# Side-chain replacements in an antibody Fv against a DUF2218 protein

The target, a DUF2218 domain-containing protein from Pseudomonadaceae: MTIDLARAVHIVEKAFLPLHGEVREDPSDASFSFAVTDGSQVLASVAHVARSQYSHAGHLAALIERTRLELAHDGHLLEPWSMPG

The starting Fv: VH: QVQLQQSGPRLVRPSQTLSLTCAISGDSISKIFITWSWIRQSPSRGLEWLGRTFYARRWYNDYAVSVKSRITVNPDTSRNQFTLQLNSVTPEDTALYYCARQNVDRDEEEAGAFQYWGQGTLVTVSS VL: QSALTQPASVSGSPGQSITISCTGTSSDIGKSNEVNWYQQHPDKAPKVLLYEVSKRASGVSSRFSGSKSGNTASLTISGLQAEDQADYHCSSFTDADTWVFGGGTKLTVL

Predicted structure:
Amino acid sequence: MTIDLARAVHIVEKAFLPLHGEVREDPSDASFSFAVTDGSQVLASVAHVARSQYSHAGHLAALIERTRLELAHDGHLLEPWSMPG
Amino acid sequence: QVQLQQSGPRLVRPSQTLSLTCAISGDSISKIFITWSWIRQSPSRGLEWLGRTFYARRWYNDYAVSVKSRITVNPDTSRNQFTLQLNSVTPEDTALYYCARQNVDRDEEEAGAFQYWGQGTLVTVSS
Amino acid sequence: QSALTQPASVSGSPGQSITISCTGTSSDIGKSNEVNWYQQHPDKAPKVLLYEVSKRASGVSSRFSGSKSGNTASLTISGLQAEDQADYHCSSFTDADTWVFGGGTKLTVL
Repeated sequence: MTIDLARAVHIVEKAFLPLHGEVREDPSDASFSFAVTDGSQVLASVAHVARSQYSHAGHLAALIERTRLELAHDGHLLEPWSMPG
Repeated sequence: QVQLQQSGPRLVRPSQTLSLTCAISGDSISKIFITWSWIRQSPSRGLEWLGRTFYARRWYNDYAVSVKSRITVNPDTSRNQFTLQLNSVTPEDTALYYCARQNVDRDEEEAGAFQYWGQGTLVTVSS
Repeated sequence: QSALTQPASVSGSPGQSITISCTGTSSDIGKSNEVNWYQQHPDKAPKVLLYEVSKRASGVSSRFSGSKSGNTASLTISGLQAEDQADYHCSSFTDADTWVFGGGTKLTVL
């Protein structure tokens, strides 16, 4: 299933509760970057996610799950999450 | 270091199935963000991406529209290799076939490019 | 035929600059930073030259540069040398989760 930029952004914004997924889009090349934050503190940052990395649900899910695992390893507790259908 | 070694027959009759194997050394076929593709080359069409397989919690496949009804790309984790099957071949499927490895992780050098290629297998489809 | 359009051939003399075009659509080159270029010498597999439009692969001379405008990507080779004689291929990722290539350009160095 192909995921467009707007949907990918929405998915990422909700993937790190109770922390915040803050996403910046770049429509000129259909990419985005995001940070996972707790208040003003940046806990993780992922730059320049290209279409080939987010347009397939498997790749986007793997990116999110890697980021979630890194946060958990650093001691941050996250609500359960699964890739939307 | 990553190496891709191809094998398979070089002559296939029309209407039969073309089957090729790509054996991987120096990397795992199940490595996250790595995709494993088949690409062919002919004088009339140039390079043509055919399809891929990759692992991300489960196995996925993507195929070019032009061959989607006839192609299967299968991973074999026990042998660390992947195969191409192209059904119902015609002389227009005559080409030099490559397997190729691509890393889509944005943090890697040459991200999204086909960095590693097999040696190529010239397959002739002829009666 | 090819999803991306390249000229069939280009020629130049040593020391000159040449440019090879690669034209697609808004669903591939037009809105994507995932344009790659490959160099292919006779009887060899393609080798990554540029990726992400303009980034040079490891070991690639600064004589090679890339750009895009609208739906057209360009590869420029400055200071042309005999060893640059090869086939050049562009590629892009599409909205359909597929990779597409141009038809290829044969560069002749005179």

Numbering is sequential along each chain. Binder residues carry VH or VL, and all others belong to the target. The site is largely helical: VH meets the face bearing G58, H59, A62, E65 and R66, while VL gathers around R51, S52 and neighboring loops.

All structures and binding changes here are computed by a model, not measured. Each candidate is built on the current lead, initially the starting Fv, and compared with it.

## 1. VH I32L

VH I32, in CDR-H1, rests against A62. Is leucine expected to increase affinity?

Result: No; no change is expected. Leucine keeps the contact, so the two similar hydrophobic side chains appear interchangeable here. The starting Fv remains the lead.

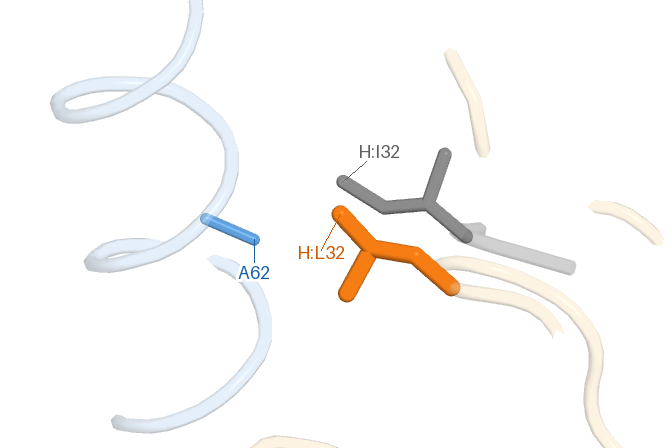
VH I32L beside target A62, with the old side chain gray, the new one orange and the target blue. The close-ups each come from a single predicted structure, whose polar contacts are dashed; the text goes by what most predictions agree on, which may be fewer bonds.

## 2. VH T35D

VH T35, also in CDR-H1, only grazes H59. True or false: aspartate would boost affinity.

Result: True, predicted affinity rises greatly. Aspartate hydrogen-bonds to H59, although VH I32 loses contact with A62. A carboxylate is a good acceptor for a histidine NH, which probably explains the gain. This candidate becomes the current lead.

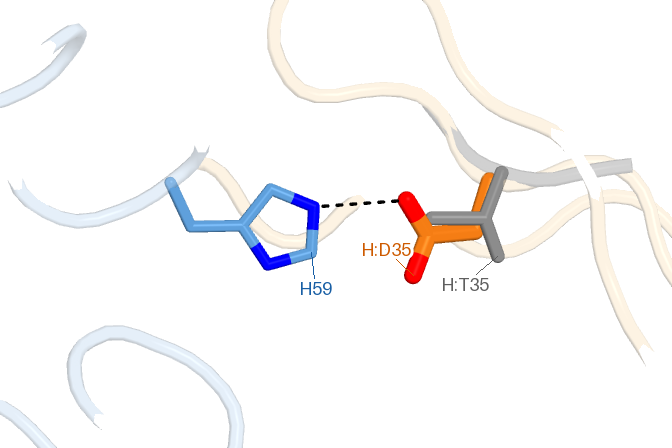
VH T35D beside target H59.

## 3. VL E34H

VL E34, in CDR-L1, lies against A50 and S52 and hydrogen-bonds to the S52 side chain and the backbone of R51 and S52. What happens to binding with histidine here?

Result: It likely goes down. Histidine keeps the packing and the bonds to S52, but touches R51 without bonding to its backbone. A ring may be unable to satisfy as many donors as a carboxylate. Glutamate stays.

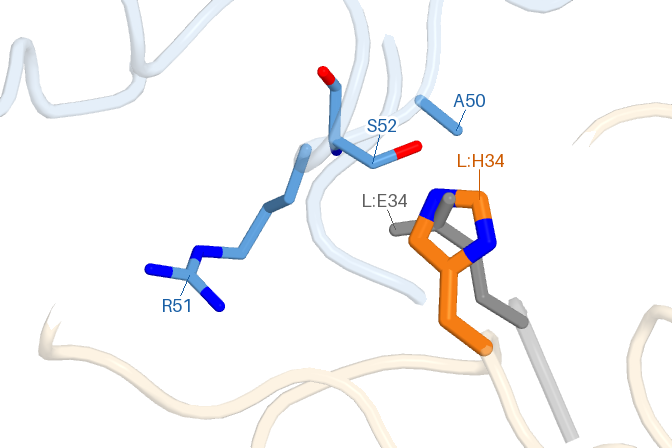
VL E34H with target A50, R51 and S52.

## 4. VH A111F

VH A111, in CDR-H3, scarcely reaches Q53. Suppose phenylalanine were present. Would the Fv become a poorer binder?

Result: No, a far better one is predicted. The ring settles against A50 and Q53, plausibly filling space that a methyl group leaves empty. Among other shifts, VH R106 gains a hydrogen bond to H48. The replacement joins the current lead.

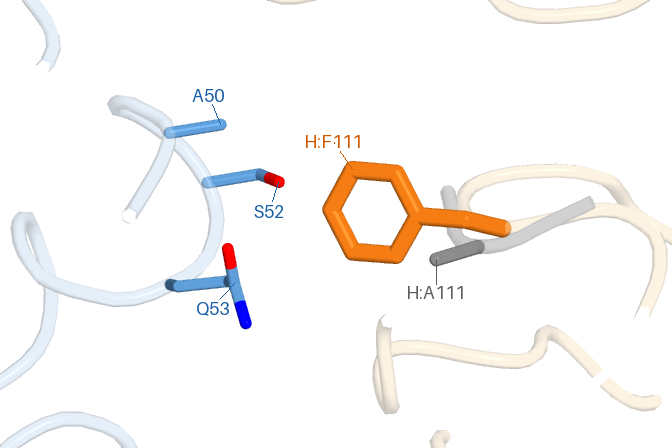
VH A111F with target A50, S52 and Q53.

## 5. VH D107R + VL A96D

VH D107, in CDR-H3, forms a salt bridge with R66, while VL A96, in CDR-L3, brushes T2. Is this pair of replacements expected to increase affinity?

Result: Yes, an increase is expected. Arginine lies against R66, despite their like charges, and forms a salt bridge with E70. VL D96 still only brushes T2, and VL D97 gains contact with H56. The new bridge may help, but neither replacement is tested alone. Both are carried forward.

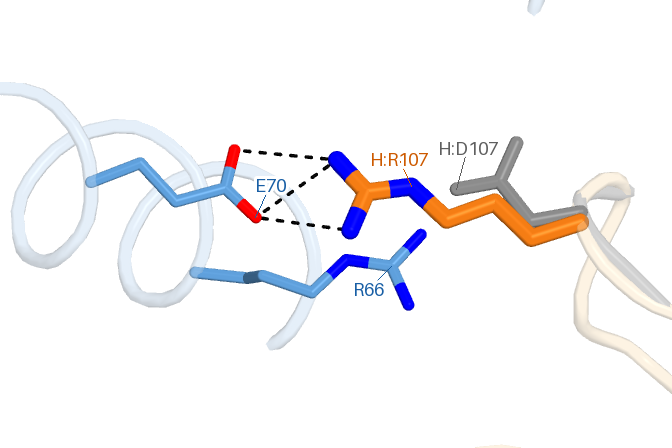
VH D107R with target R66 and E70.

## 6. VL W99N

VL W99, in CDR-L3, makes only marginal contact with S52. True or false: asparagine would boost affinity.

Result: False; predicted affinity stays level. Asparagine has no steady target contact, and nearby VL contacts rearrange. The large ring apparently adds little to the interface. The current lead stands.

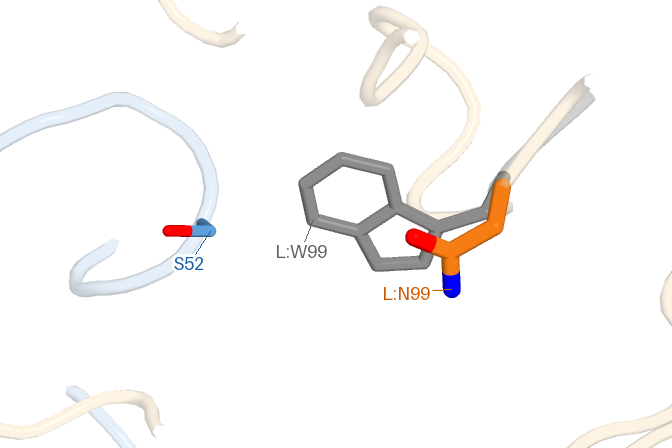
VL W99N near target S52.

## 7. VH F54L

VH F54, in CDR-H2, covers H56, G58 and H59. What happens to binding in the leucine variant?

Result: It likely stays put. Leucine loses G58 but still meets both histidines, suggesting that hydrophobic bulk suffices without aromaticity. The lead is unchanged.

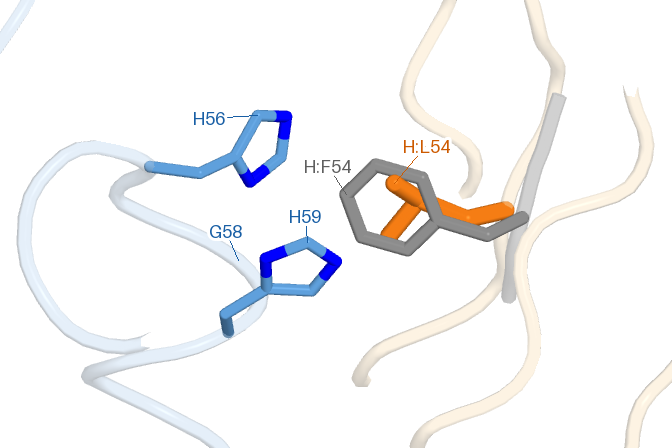
VH F54L with target H56, G58 and H59.

## 8. VH D35E + VL D97I

VH D35 hydrogen-bonds to H59, and VL D97, in CDR-L3, sits against S55 and H56. Suppose both replacements were present. Would the Fv become a poorer binder?

Result: No, it is modelled as about equally good. Glutamate keeps the H59 bond, and isoleucine adds T2 to the existing contacts. Either length of acid seems able to serve H59. Neither replacement is kept.

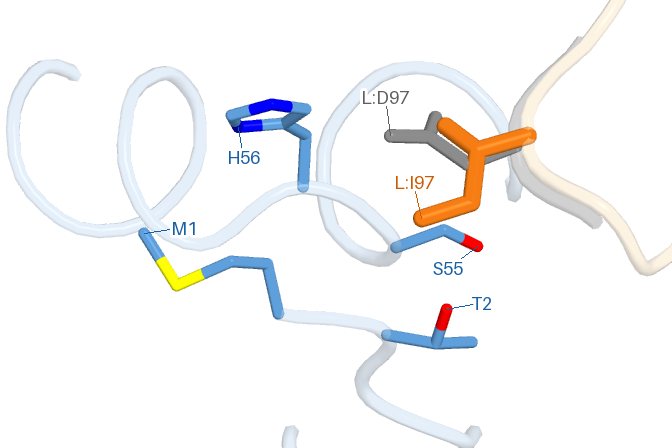
VL D97I with target M1, T2, S55 and H56.

## 9. VH Y60L + VL D97V

VH Y60, in CDR-H2, touches H56 and G58, while VL D97 touches S55 and H56. Are these two aliphatic replacements expected to increase affinity?

Result: No; no change is expected. Leucine retains only H56, and valine adds T2. Both positions may be tolerant, or small effects may cancel. The current lead stands.

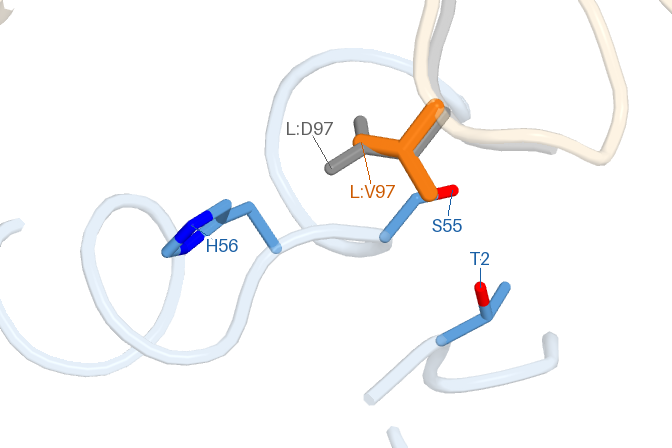
VL D97V with target T2, S55 and H56.

## 10. VL E52D

VL E52, in CDR-L2, just reaches H48. True or false: the shorter aspartate would boost affinity.

Result: False; computed affinity stays level. Aspartate makes no lasting contact, but there was probably little to lose. The lead keeps glutamate.

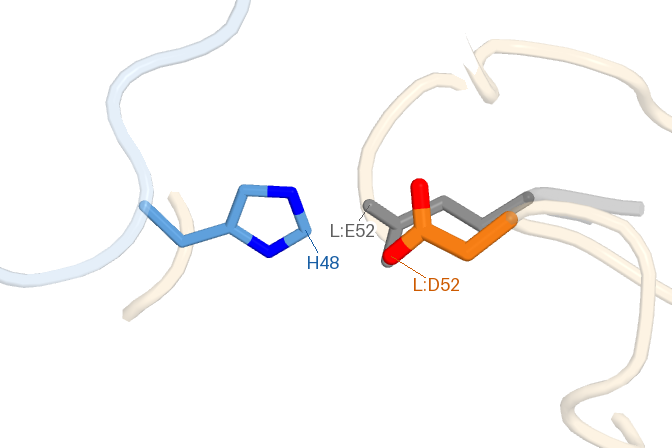
VL E52D near target H48.

## 11. VL K31T + VL W99Y

VL K31, in CDR-L1, leans on R51, and VL W99 grazes S52. What happens to binding when both are replaced?

Result: It likely stays put. Threonine hydrogen-bonds to R51 and makes a backbone-to-backbone bond with A30, while tyrosine still grazes S52. VL S32 loses its contacts with D29 and R51, perhaps offsetting the new bonds. The pair is set aside.

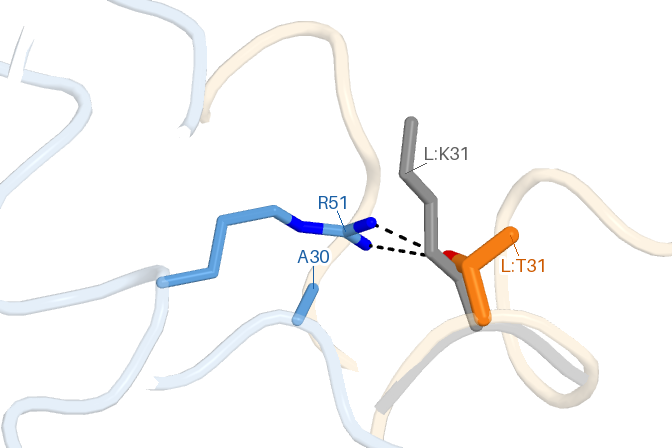
VL K31T with target A30 and R51.

## 12. VL S27W

VL S27, in CDR-L1, hydrogen-bonds to R51 through its own backbone. Suppose tryptophan were present. Would the Fv become a poorer binder?

Result: No, it is predicted to be about as good as before. The bond gives way to a faint contact with R51, suggesting that it is dispensable. The lead is unchanged.

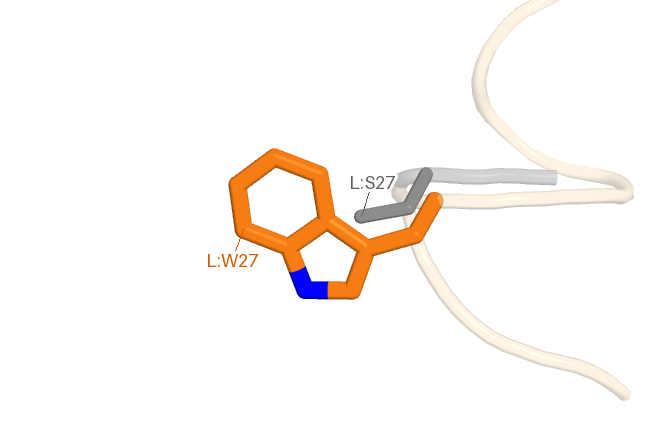
VL S27W, with no target residue close enough to be drawn.

## 13. VH F33L + VL D97S

VH F33, in CDR-H1, lies across A62, L63 and R66, while VL D97 meets S55 and H56. Are these smaller side chains expected to increase affinity?

Result: No; no change is expected. Leucine trades R66 for H59, and VH I32 picks up R66. Serine hydrogen-bonds to S55 in place of the earlier packing. The exchanges appear to balance, and neither replacement is kept.

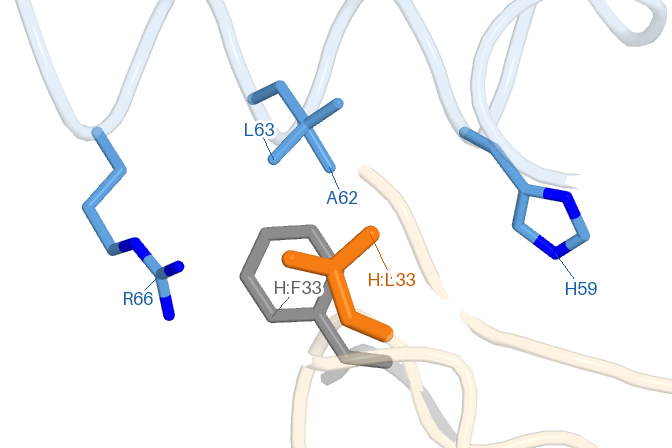
VH F33L with target H59, A62, L63 and R66.

## 14. VH R57H + VL T94Y

VH R57, in CDR-H2, forms a salt bridge with E65, and the backbone of VL T94, in CDR-L3, hydrogen-bonds to R51. True or false: these replacements would boost affinity.

Result: False; predicted affinity stays level. Both interactions fade to slight contacts, while the VL N33 backbone gains a bond to D29. The contacts do not readily explain why the losses cost so little. The current lead stands.

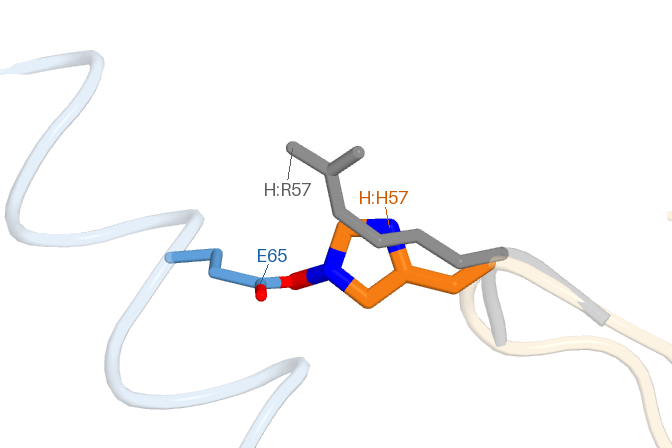
VH R57H beside target E65.

## 15. VH F33L

VH F33, resting on A62, L63 and R66, is now replaced alone. What happens to binding?

Result: It likely stays put. Leucine touches H59 and A62, and VH I32 again takes up R66. This helical patch seems to accept either hydrophobic side chain. The lead keeps phenylalanine.

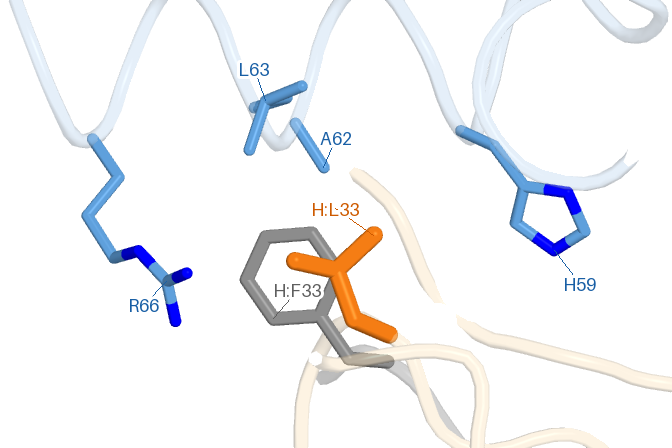
VH F33L beside target H59, A62, L63 and R66.

## 16. VL E34F

VL E34 touches A50 and hydrogen-bonds to S52 and the backbone of R51 and S52. Suppose phenylalanine were present. Would the Fv become a poorer binder?

Result: Yes, a far poorer one is predicted. The complex cannot be modelled reliably, so the new contacts are unknown. A bulky ring unable to make those hydrogen bonds presumably suits this polar spot badly. Glutamate stays.

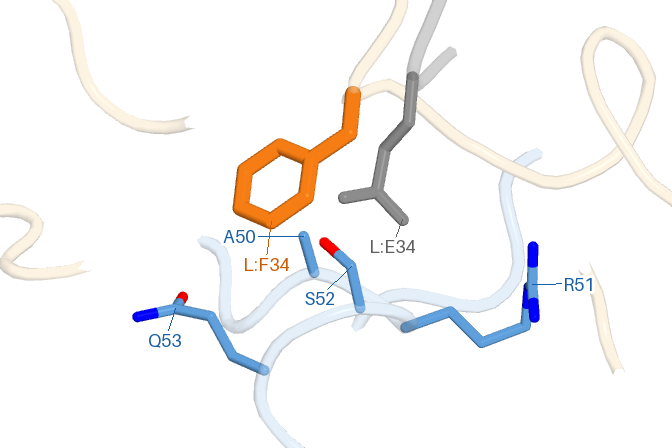
VL E34F with target A50, R51, S52 and Q53.

## 17. VH Y60N + VH R106Y

VH Y60 touches H56 and G58. VH R106, in CDR-H3, lies against H48 and hydrogen-bonds to its side chain and backbone. Is this pair of replacements expected to increase affinity?

Result: No; a decrease is expected. Asparagine keeps only H56, and the new tyrosine leaves H48 for V46 and L63. Losing the H48 bonds is a plausible cause, though the two effects cannot be separated. Neither replacement is kept.

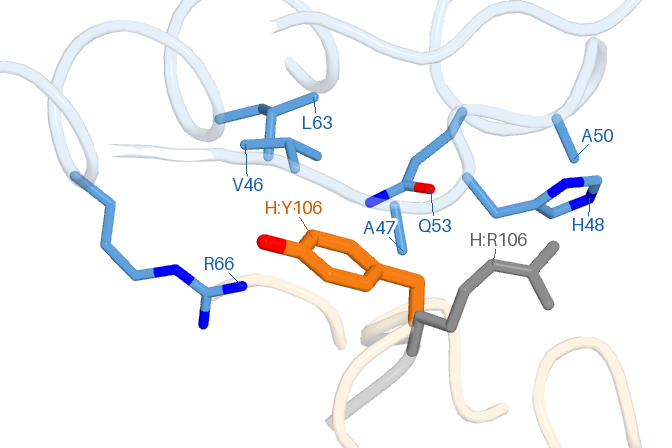
VH R106Y among target residues including V46, H48 and L63.

## 18. VL K31T + VL E34D

VL K31 leans on R51, while VL E34 touches A50 and bonds to R51 and S52. True or false: shortening both would boost affinity.

Result: False; predicted affinity falls sharply. Threonine only skims S28, D29 and A30. Aspartate keeps the S52 side-chain bond but loses the packing and the bonds to the target backbone. Since VL K31T is tolerated in candidate 11, the shorter acid is the likelier cause, though it is not tested alone. The lead is unchanged.

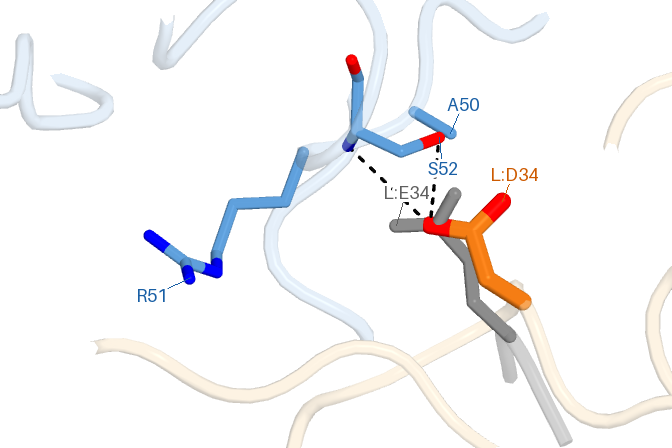
VL E34D with target A50, R51 and S52.

## What does this target want from a binder?

The best design overall is candidate 5, carrying VH T35D + VH D107R + VH A111F + VL A96D. Its interface is modelled with confidence, and it is predicted to bind far better than the start.

Its sequence: VH: QVQLQQSGPRLVRPSQTLSLTCAISGDSISKIFIDWSWIRQSPSRGLEWLGRTFYARRWYNDYAVSVKSRITVNPDTSRNQFTLQLNSVTPEDTALYYCARQNVDRREEEFGAFQYWGQGTLVTVSS VL: QSALTQPASVSGSPGQSITISCTGTSSDIGKSNEVNWYQQHPDKAPKVLLYEVSKRASGVSSRFSGSKSGNTASLTISGLQAEDQADYHCSSFTDDDTWVFGGGTKLTVL

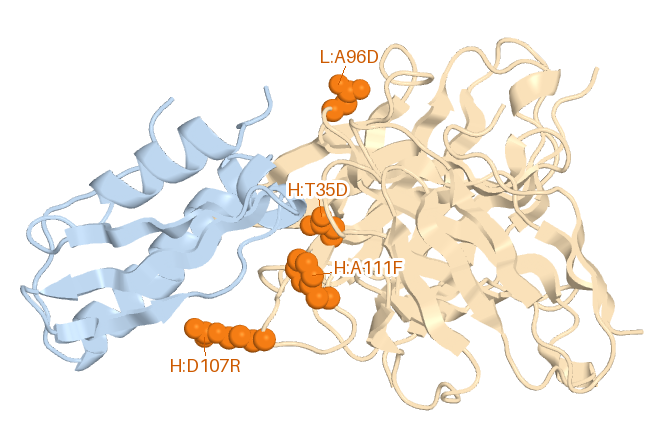
The final complex, with the target pale blue, the binder pale orange and side chains that differ from the start as orange spheres.

The predictions favor three features most clearly: an acid at VH 35 to hydrogen-bond with H59, a large hydrophobic side chain such as phenylalanine at VH 111 against A50 and Q53, and glutamate at VL 34, apparently for its reach to the backbone of R51 and S52. With less certainty, because the evidence comes from pairs, they favor arginine at VH 106 against H48, and arginine at VH 107 near E70 together with VL D96.

Leucine is predicted to serve about as well as the original hydrophobic residues at VH 32, 33 and 54, and the variants tried at VL 27, 52, 97 and 99 make little difference, even when they add contacts. The predictions argue against giving up the H48 hydrogen bonds and, above all, against putting a ring or a shorter acid at VL 34.